Researcher: The binder covers a surface of Protein unc-119 homolog A made of exposed strands, neighbouring loops and a short helix.

The target sequence is LSRGTVMPQGKKTEREHGDKKDIDPNAGRFVRYQFTPAFLRLRQVGATVEFTVGEKPINNFRMIERHYFRDQLLKSFDFEFGFCIPSSKNTCEHIYEFPQLSEDLIREMIIHPYETQSDSFYFVDNKLVMHNKADYSYSGGP

The starting 82-residue minibinder is MKISLNIGYVEVSYDPEENELSIIRKSFSIPDDNVKLISGTIGIKLDGKKYKYSAEKNEDGEVIIYIENDDVKFKIIISPLQ

The two are predicted to dock like this:
């Protein structure tokens, strides 16, 4: 059970001015993943985007995500909803068979932590409105 | 039956019928008044064997996910940066 957030009992916005991290609404925009090496041999990985649209229609909603190892593009997906109906909840799922990586590339990815990176770009009416990032280690644990 | 754990900026769920682990990043919003909730999910299809899974959050705000069976151990650590 988490502390303080699971039981919002009173009012109290002013618990204490903790550090900056306690009030960061963007805590999930940039994350770091540590995986065991076995993850590089999984064959199917997917991405799902879920969003709601308020009272105004969106003429074009799109998300692009790319995965790289150093300068090498490993996987790209382009998720384009296009027109979005007002007052709607939308989900789009892309399931990919992950490209079969060579043994040499797998080895390089394992011994070079955080040099595998992903970028996710979100567009509303063709305007970039959000950019999320992650980097990845595959050397986690033994 | 799907089992879900909500751990701050991440929700982790495992669907034993599909043998699929889902990691949902929940801690951001698009700065646009008309788009209210966005989550990005990584879905990972595991092999045909049943896995045990658990997740926890440590004092540094990292989410740790353990997934294992008799043959394989997967560990995922998700750290918020910035």

Modeller: Binder strand 4 pairs with the target's backbone from Gln44 to Thr52, and strand 7 from Phe30 to Thr36. Every structure and every shift in binding here is computed, not measured.

Researcher: Binder Ile44 rests against target Phe39 and Leu42, while Lys75 pairs with target Thr36. Your verdict on I44K with K75S: tighter, looser or the same?

Modeller: Looser, by prediction, with no reliable placement of the binder. A charge beside hydrophobic residues may be costly, though neither change is isolated.

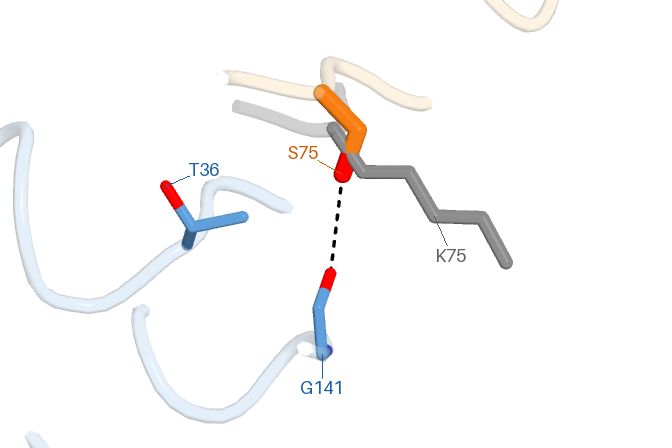
K75S near target Thr36 and Gly141, with the old side chain gray, the new one orange and target residues blue. Throughout, dashed lines are the polar contacts of just the one model drawn; the text counts only contacts that most of the models share.

Researcher: Binder Phe28 grazes target Arg29 and Met130; Asn34 hydrogen-bonds to the target's Gly54 to Lys56 backbone. Does binding survive F28I with N34D intact?

Modeller: No, it is predicted to weaken, and the pose is uncertain. Aspartate's side chain cannot donate hydrogen bonds as asparagine's does, which may matter.

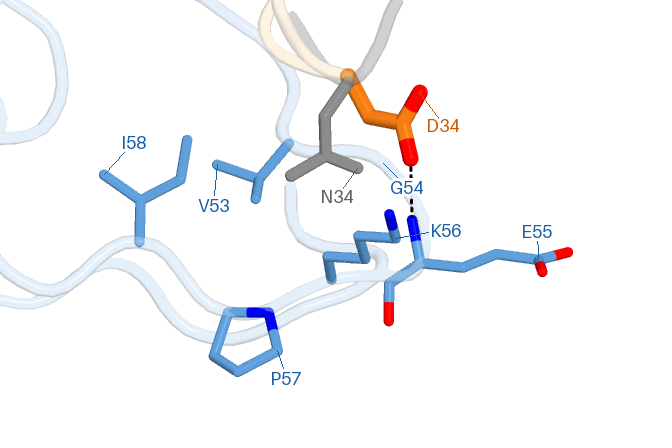
N34D beside target Gly54, Glu55 and Lys56.

Researcher: Would I44Q with L81R hurt the grip? Binder Ile44 meets target Phe39 and Leu42, and Leu81 lies against target Phe30 and Arg32.

Modeller: Yes, predicted binding weakens greatly, and no dependable pose emerges. Both changes replace hydrophobic side chains, and target Arg32 might repel the arginine.

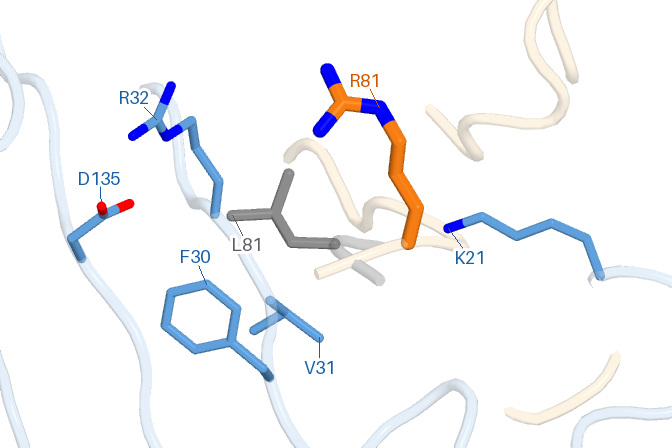
L81R, overlaid on the earlier pose, near target Phe30 and Arg32.

Researcher: Binder Val35 brushes target Phe51 and Ile58; Ile78 contacts target Val31 and Tyr33. Good or bad: V35L with I78Y?

Modeller: Bad for predicted binding. The larger side chains may crowd the interface, but the structure is too uncertain to tell.

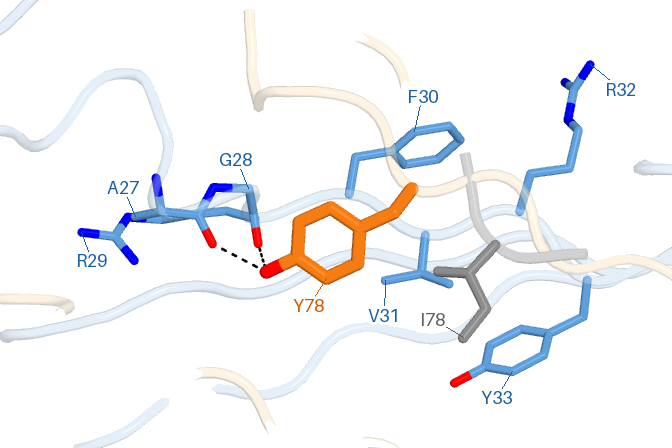
I78Y near target Val31 and Tyr33.

Researcher: Binder Ile42 skims target Val45 and Gly46; Phe74 leans on the target's helical Ala38 and Phe39. How does I42L with F74L affect the bound state?

Modeller: Its computed stability is about unaltered, so the start remains the baseline. The pose shifts, Leu42 also grazes target Tyr33, and Leu74 keeps target Phe39, suggesting position 74 can manage without a ring.

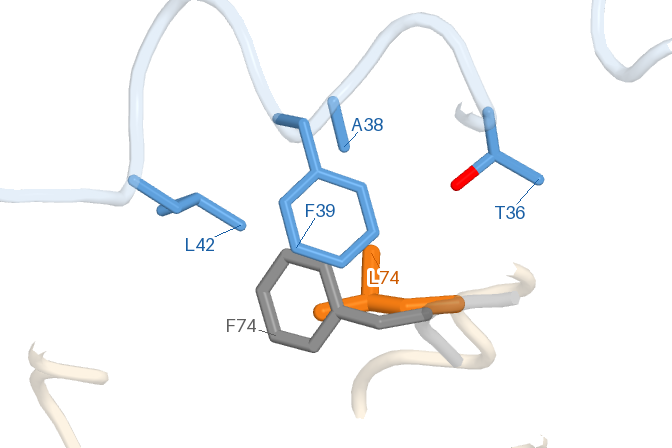
F74L beside target Ala38 and Phe39.

Researcher: Binder Ser27 just reaches target Gly28, and Asn34 holds the target's Gly54 loop. Tell me whether S27L with N34Y affects binding.

Modeller: It seems to: predicted binding weakens sharply, leaving no credible pose. Tyrosine probably cannot reproduce the small amide's hydrogen bonds.

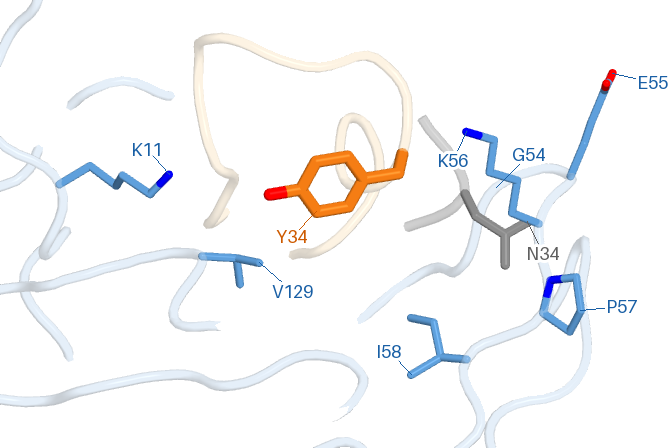
N34Y near target Gly54, Glu55 and Lys56.

Researcher: Binder Phe28 lightly meets target Arg29 and Met130, and Phe74 covers target Ala38 and Phe39. Your verdict on F28E with F74Y?

Modeller: Looser, as modelled, with no trustworthy contacts. Both changes add polarity near hydrophobic side chains, and either could be responsible.

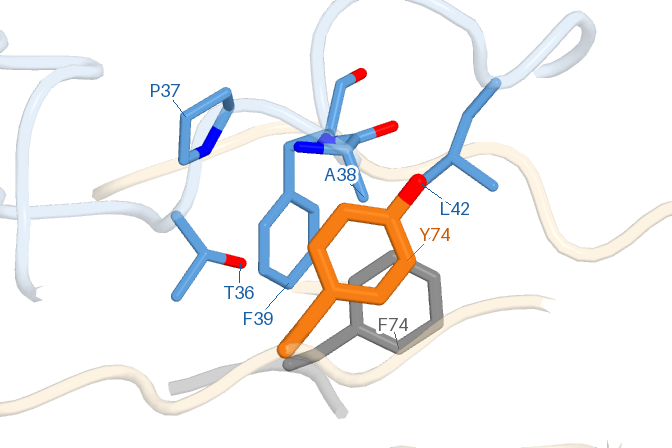
F74Y, overlaid on the earlier pose, near target Ala38 and Phe39.

Researcher: Binder Gly40 scarcely touches target Thr48 and Tyr122; Gly43 pairs with target Gly46. Does binding survive G40Q with G43I?

Modeller: Yes, and it is predicted to improve greatly, making this candidate the baseline. Gln40 hydrogen-bonds to target Glu65, Ser120 and Asn132. Ile43 keeps the pairing and packs against target Gly46, Glu93 and Ile95. Replacing flexible glycines may both fill space and steady the strand, though the credit cannot be divided.

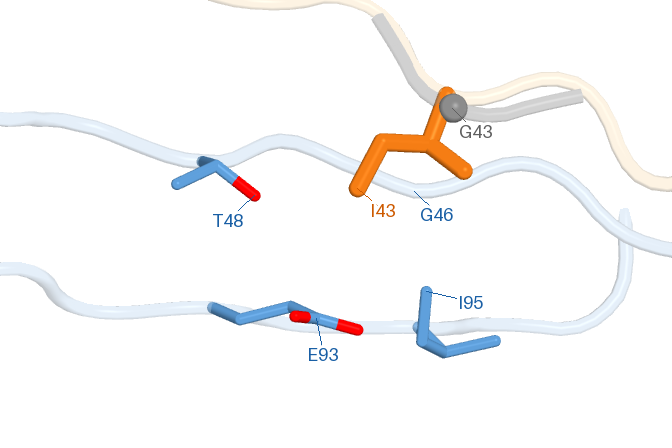
G43I beside target Gly46, Glu93 and Ile95.

Researcher: Binder Ile43 now has those contacts, and Gln82 grazes target Phe30. Would I43D with Q82V hurt?

Modeller: Yes, modelled binding weakens greatly. The pose shifts, and although Val82 meets target Asn26 and Phe30, Asp43 loses target Glu93 and Ile95. Repulsion between aspartate and glutamate is a plausible cause.

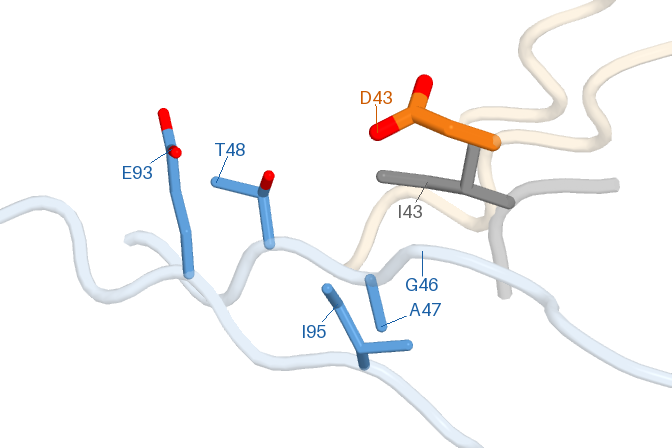
I43D near target Gly46, Glu93 and Ile95.

Researcher: Binder Lys26 shares a backbone hydrogen bond with target Gly28; Ser29 brushes target Pro25 and Met130. Good or bad: K26V with S29D?

Modeller: Bad, the prediction says. Val26 loses that bond and Asp29 finds no lasting partner, perhaps because the binder's loop changes shape.

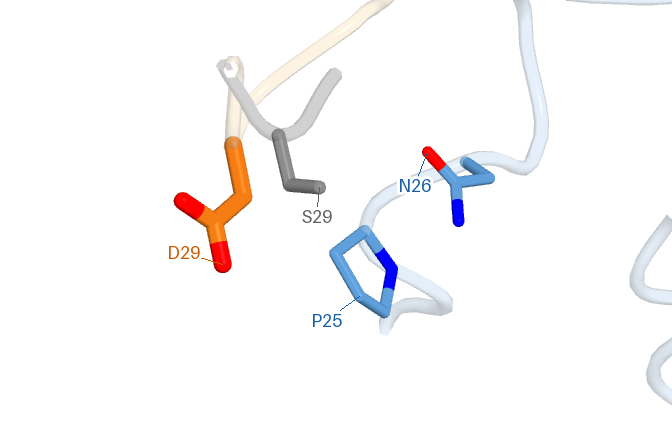
S29D near target Pro25 and Asn26.

Researcher: Binder Tyr9 contacts target Ala27 and Val31; Ile76 contacts target Phe35 and Phe39. What does Y9R with I76M do to the bound state?

Modeller: Its predicted stability barely moves, so the baseline stays. Arg9 has no stable contact, Met76 keeps target Phe35, and binder Ile44 reaches that ring too, possibly compensating.

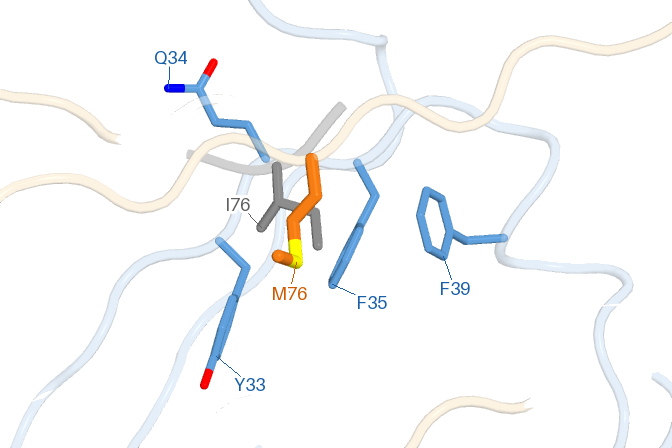
I76M near target Phe35 and Phe39.

Researcher: Binder Leu37 sits against target Tyr122, and Ile78 against target Tyr33. Does L37R with I78Y affect binding?

Modeller: It seems to: computed binding is far weaker. In a shifted pose, Arg37 only skims target Glu50 to Thr52, Tyr78 moves to target Val31, and binder Ile38 loses its pairing with target Glu50. Charge or bulk may be disturbing the strand alignment.

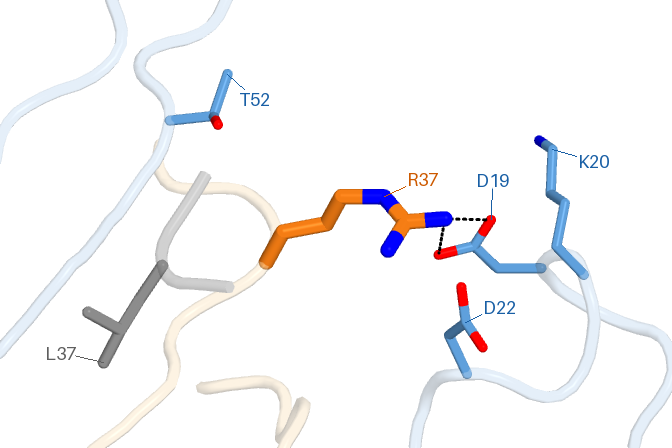
L37R near target Asp19, Lys20, Asp22 and Thr52, with the old binder overlaid on the new pose.

Researcher: Binder Ile23 touches target Tyr33, and Ile76 target Phe35 and Phe39. Tighter, looser or the same for I23A with I76Y?

Modeller: Far looser in the prediction, with no reliable pose. Alanine may leave a cavity, or rigid tyrosine may not fit where flexible methionine does.

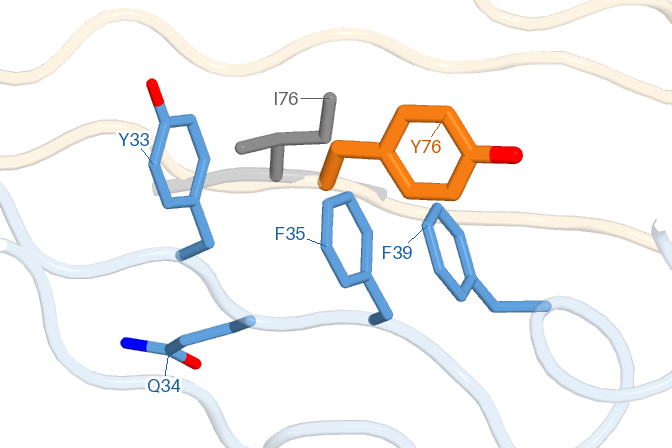
I76Y near target Tyr33, Phe35 and Phe39.

Researcher: Binder Ile44 rests on target Phe39, and Lys75 bonds through its backbone to target Thr36. Does binding survive I44L with K75R intact?

Modeller: No, it is expected to weaken greatly. Leu44 adds target Leu42 and Val45, and Arg75 keeps its bonds. Binder Gln40 loses target Glu65 and Leu81 loses target Val31, but the contacts hardly explain so large a drop.

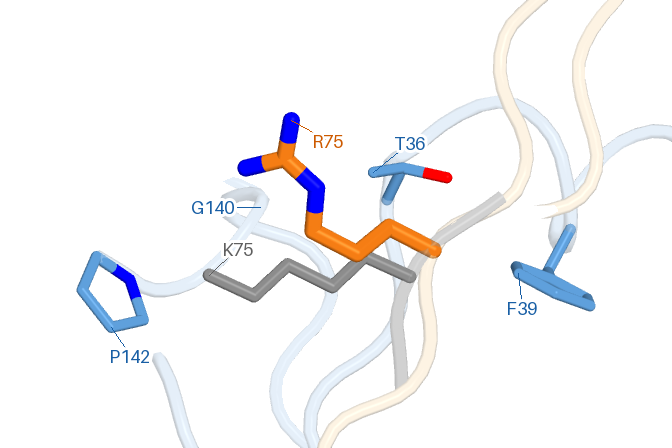
K75R near target Thr36 and Pro142.

Researcher: With binder Leu37 on target Tyr122 and Lys75 paired to target Thr36, would L37I with K75I hurt the grip?

Modeller: No, the predicted grip improves, and this candidate becomes the baseline. Ile37 adds target Phe61; Ile75 keeps its backbone bonds and packs against target Thr36 and Pro142. Branched isoleucine favours strands, so shape and packing may both help.

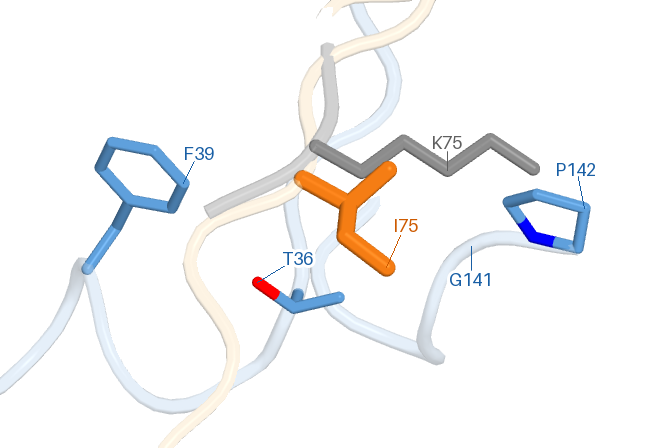
K75I beside target Thr36 and Pro142.

Researcher: Binder Ser27 now lacks a steady contact, while Phe74 covers target Ala38, Phe39 and Leu42. Good or bad: S27L with F74M?

Modeller: Bad for computed binding. Leu27 gains target Gly28, Arg29, Met130 and Asn132, but Met74 loses target Leu42, and binder Leu21 loses target Phe39. Thinner packing around the helix may outweigh the gains.

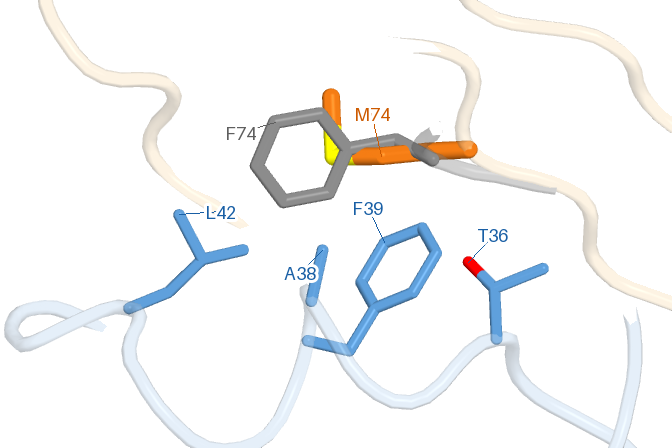
F74M near target Ala38, Phe39 and Leu42.

Researcher: Binder Arg25 bonds to target Gly28 and touches Val31; Ile77 pairs with target Gln34 and contacts it, Gly141 and Pro142. How does R25Q with I77T affect the bound state?

Modeller: It is predicted to be stabilised, so both changes join the baseline. Gln25 and the backbone of binder Lys26 hydrogen-bond to target Arg29, while Thr77 keeps only the pairing. Removing a positive charge near that arginine may help.

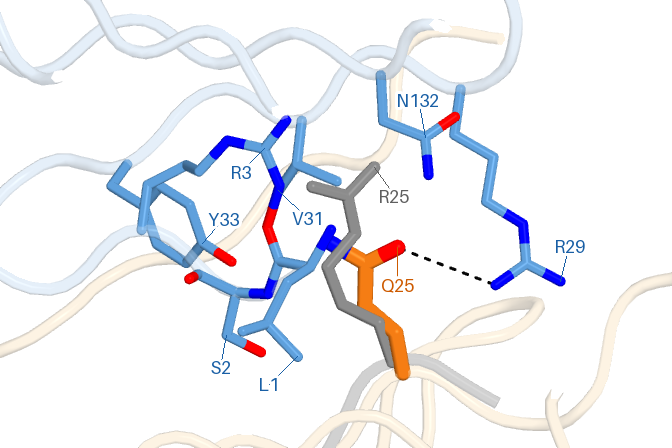
R25Q near target Arg29 and Val31.

Researcher: Binder Phe74 still covers target Ala38, Phe39 and Leu42; Gln82 bonds to target Gly28 and Phe30. Tell me whether F74W with Q82L affects binding.

Modeller: It doesn't appear to in the prediction, so the baseline stands. Trp74 keeps target Phe39 and Leu42, and Leu82 makes no steady contact. Binder Ile44 gains target Phe39, perhaps offsetting the losses.

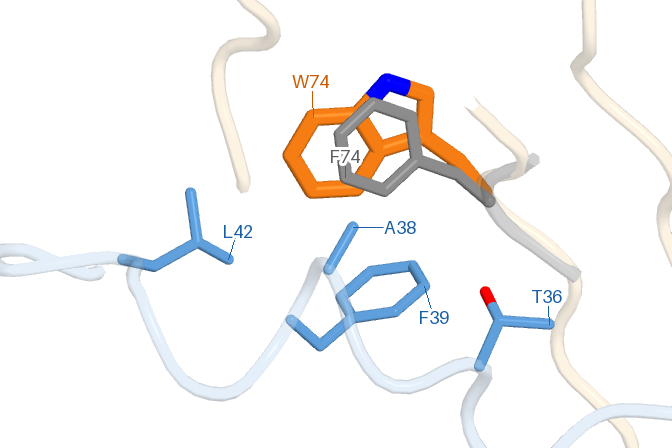
F74W near target Phe39 and Leu42.

Researcher: Which candidate is best overall?

Modeller: The one carrying R25Q, L37I, G40Q, G43I, K75I and I77T. Its predicted binding is far better than the start's, and its interface is modelled confidently.

Its sequence is MKISLNIGYVEVSYDPEENELSIIQKSFSIPDDNVKIISQTIIIKLDGKKYKYSAEKNEDGEVIIYIENDDVKFIITISPLQ

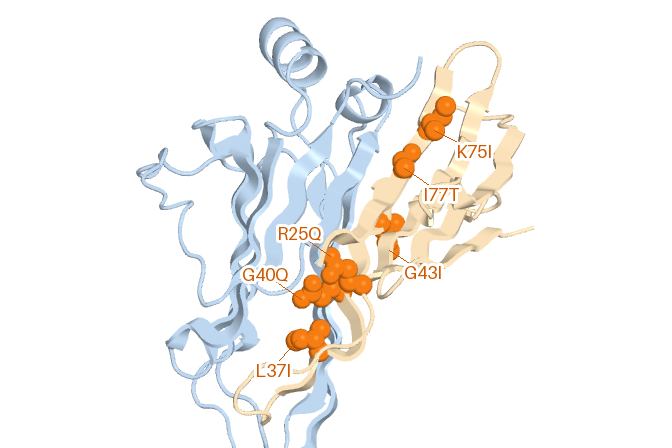
The final complex, with the target pale blue, the binder pale orange and side chains that differ from the start as orange spheres.

Researcher: What does this target want from a binder?

Modeller: The predictions favour two strands paired with the target's backbone and supported by hydrophobic side chains: binder Ile37 on target Phe61 and Tyr122, Ile23 and Ile78 on target Tyr33, Ile76 on target Phe35, Ile75 on target Thr36, and Phe74 on target Phe39. Leucine or tryptophan also appears tolerable at 74.

They favour neutral amides for hydrogen bonding: binder Asn34 at the target's Gly54 loop, Gln25 at target Arg29, and Gln40, whose final partner is target Tyr122. The largest predicted gain comes with glutamine and isoleucine together replacing the glycines at 40 and 43.

They disfavour candidates that replace binder Asn34 or Ile44, put arginine at 37 or aspartate at 43, or place tyrosine at 76 or 78. Because the changes come in pairs, each single-position lesson remains an inference.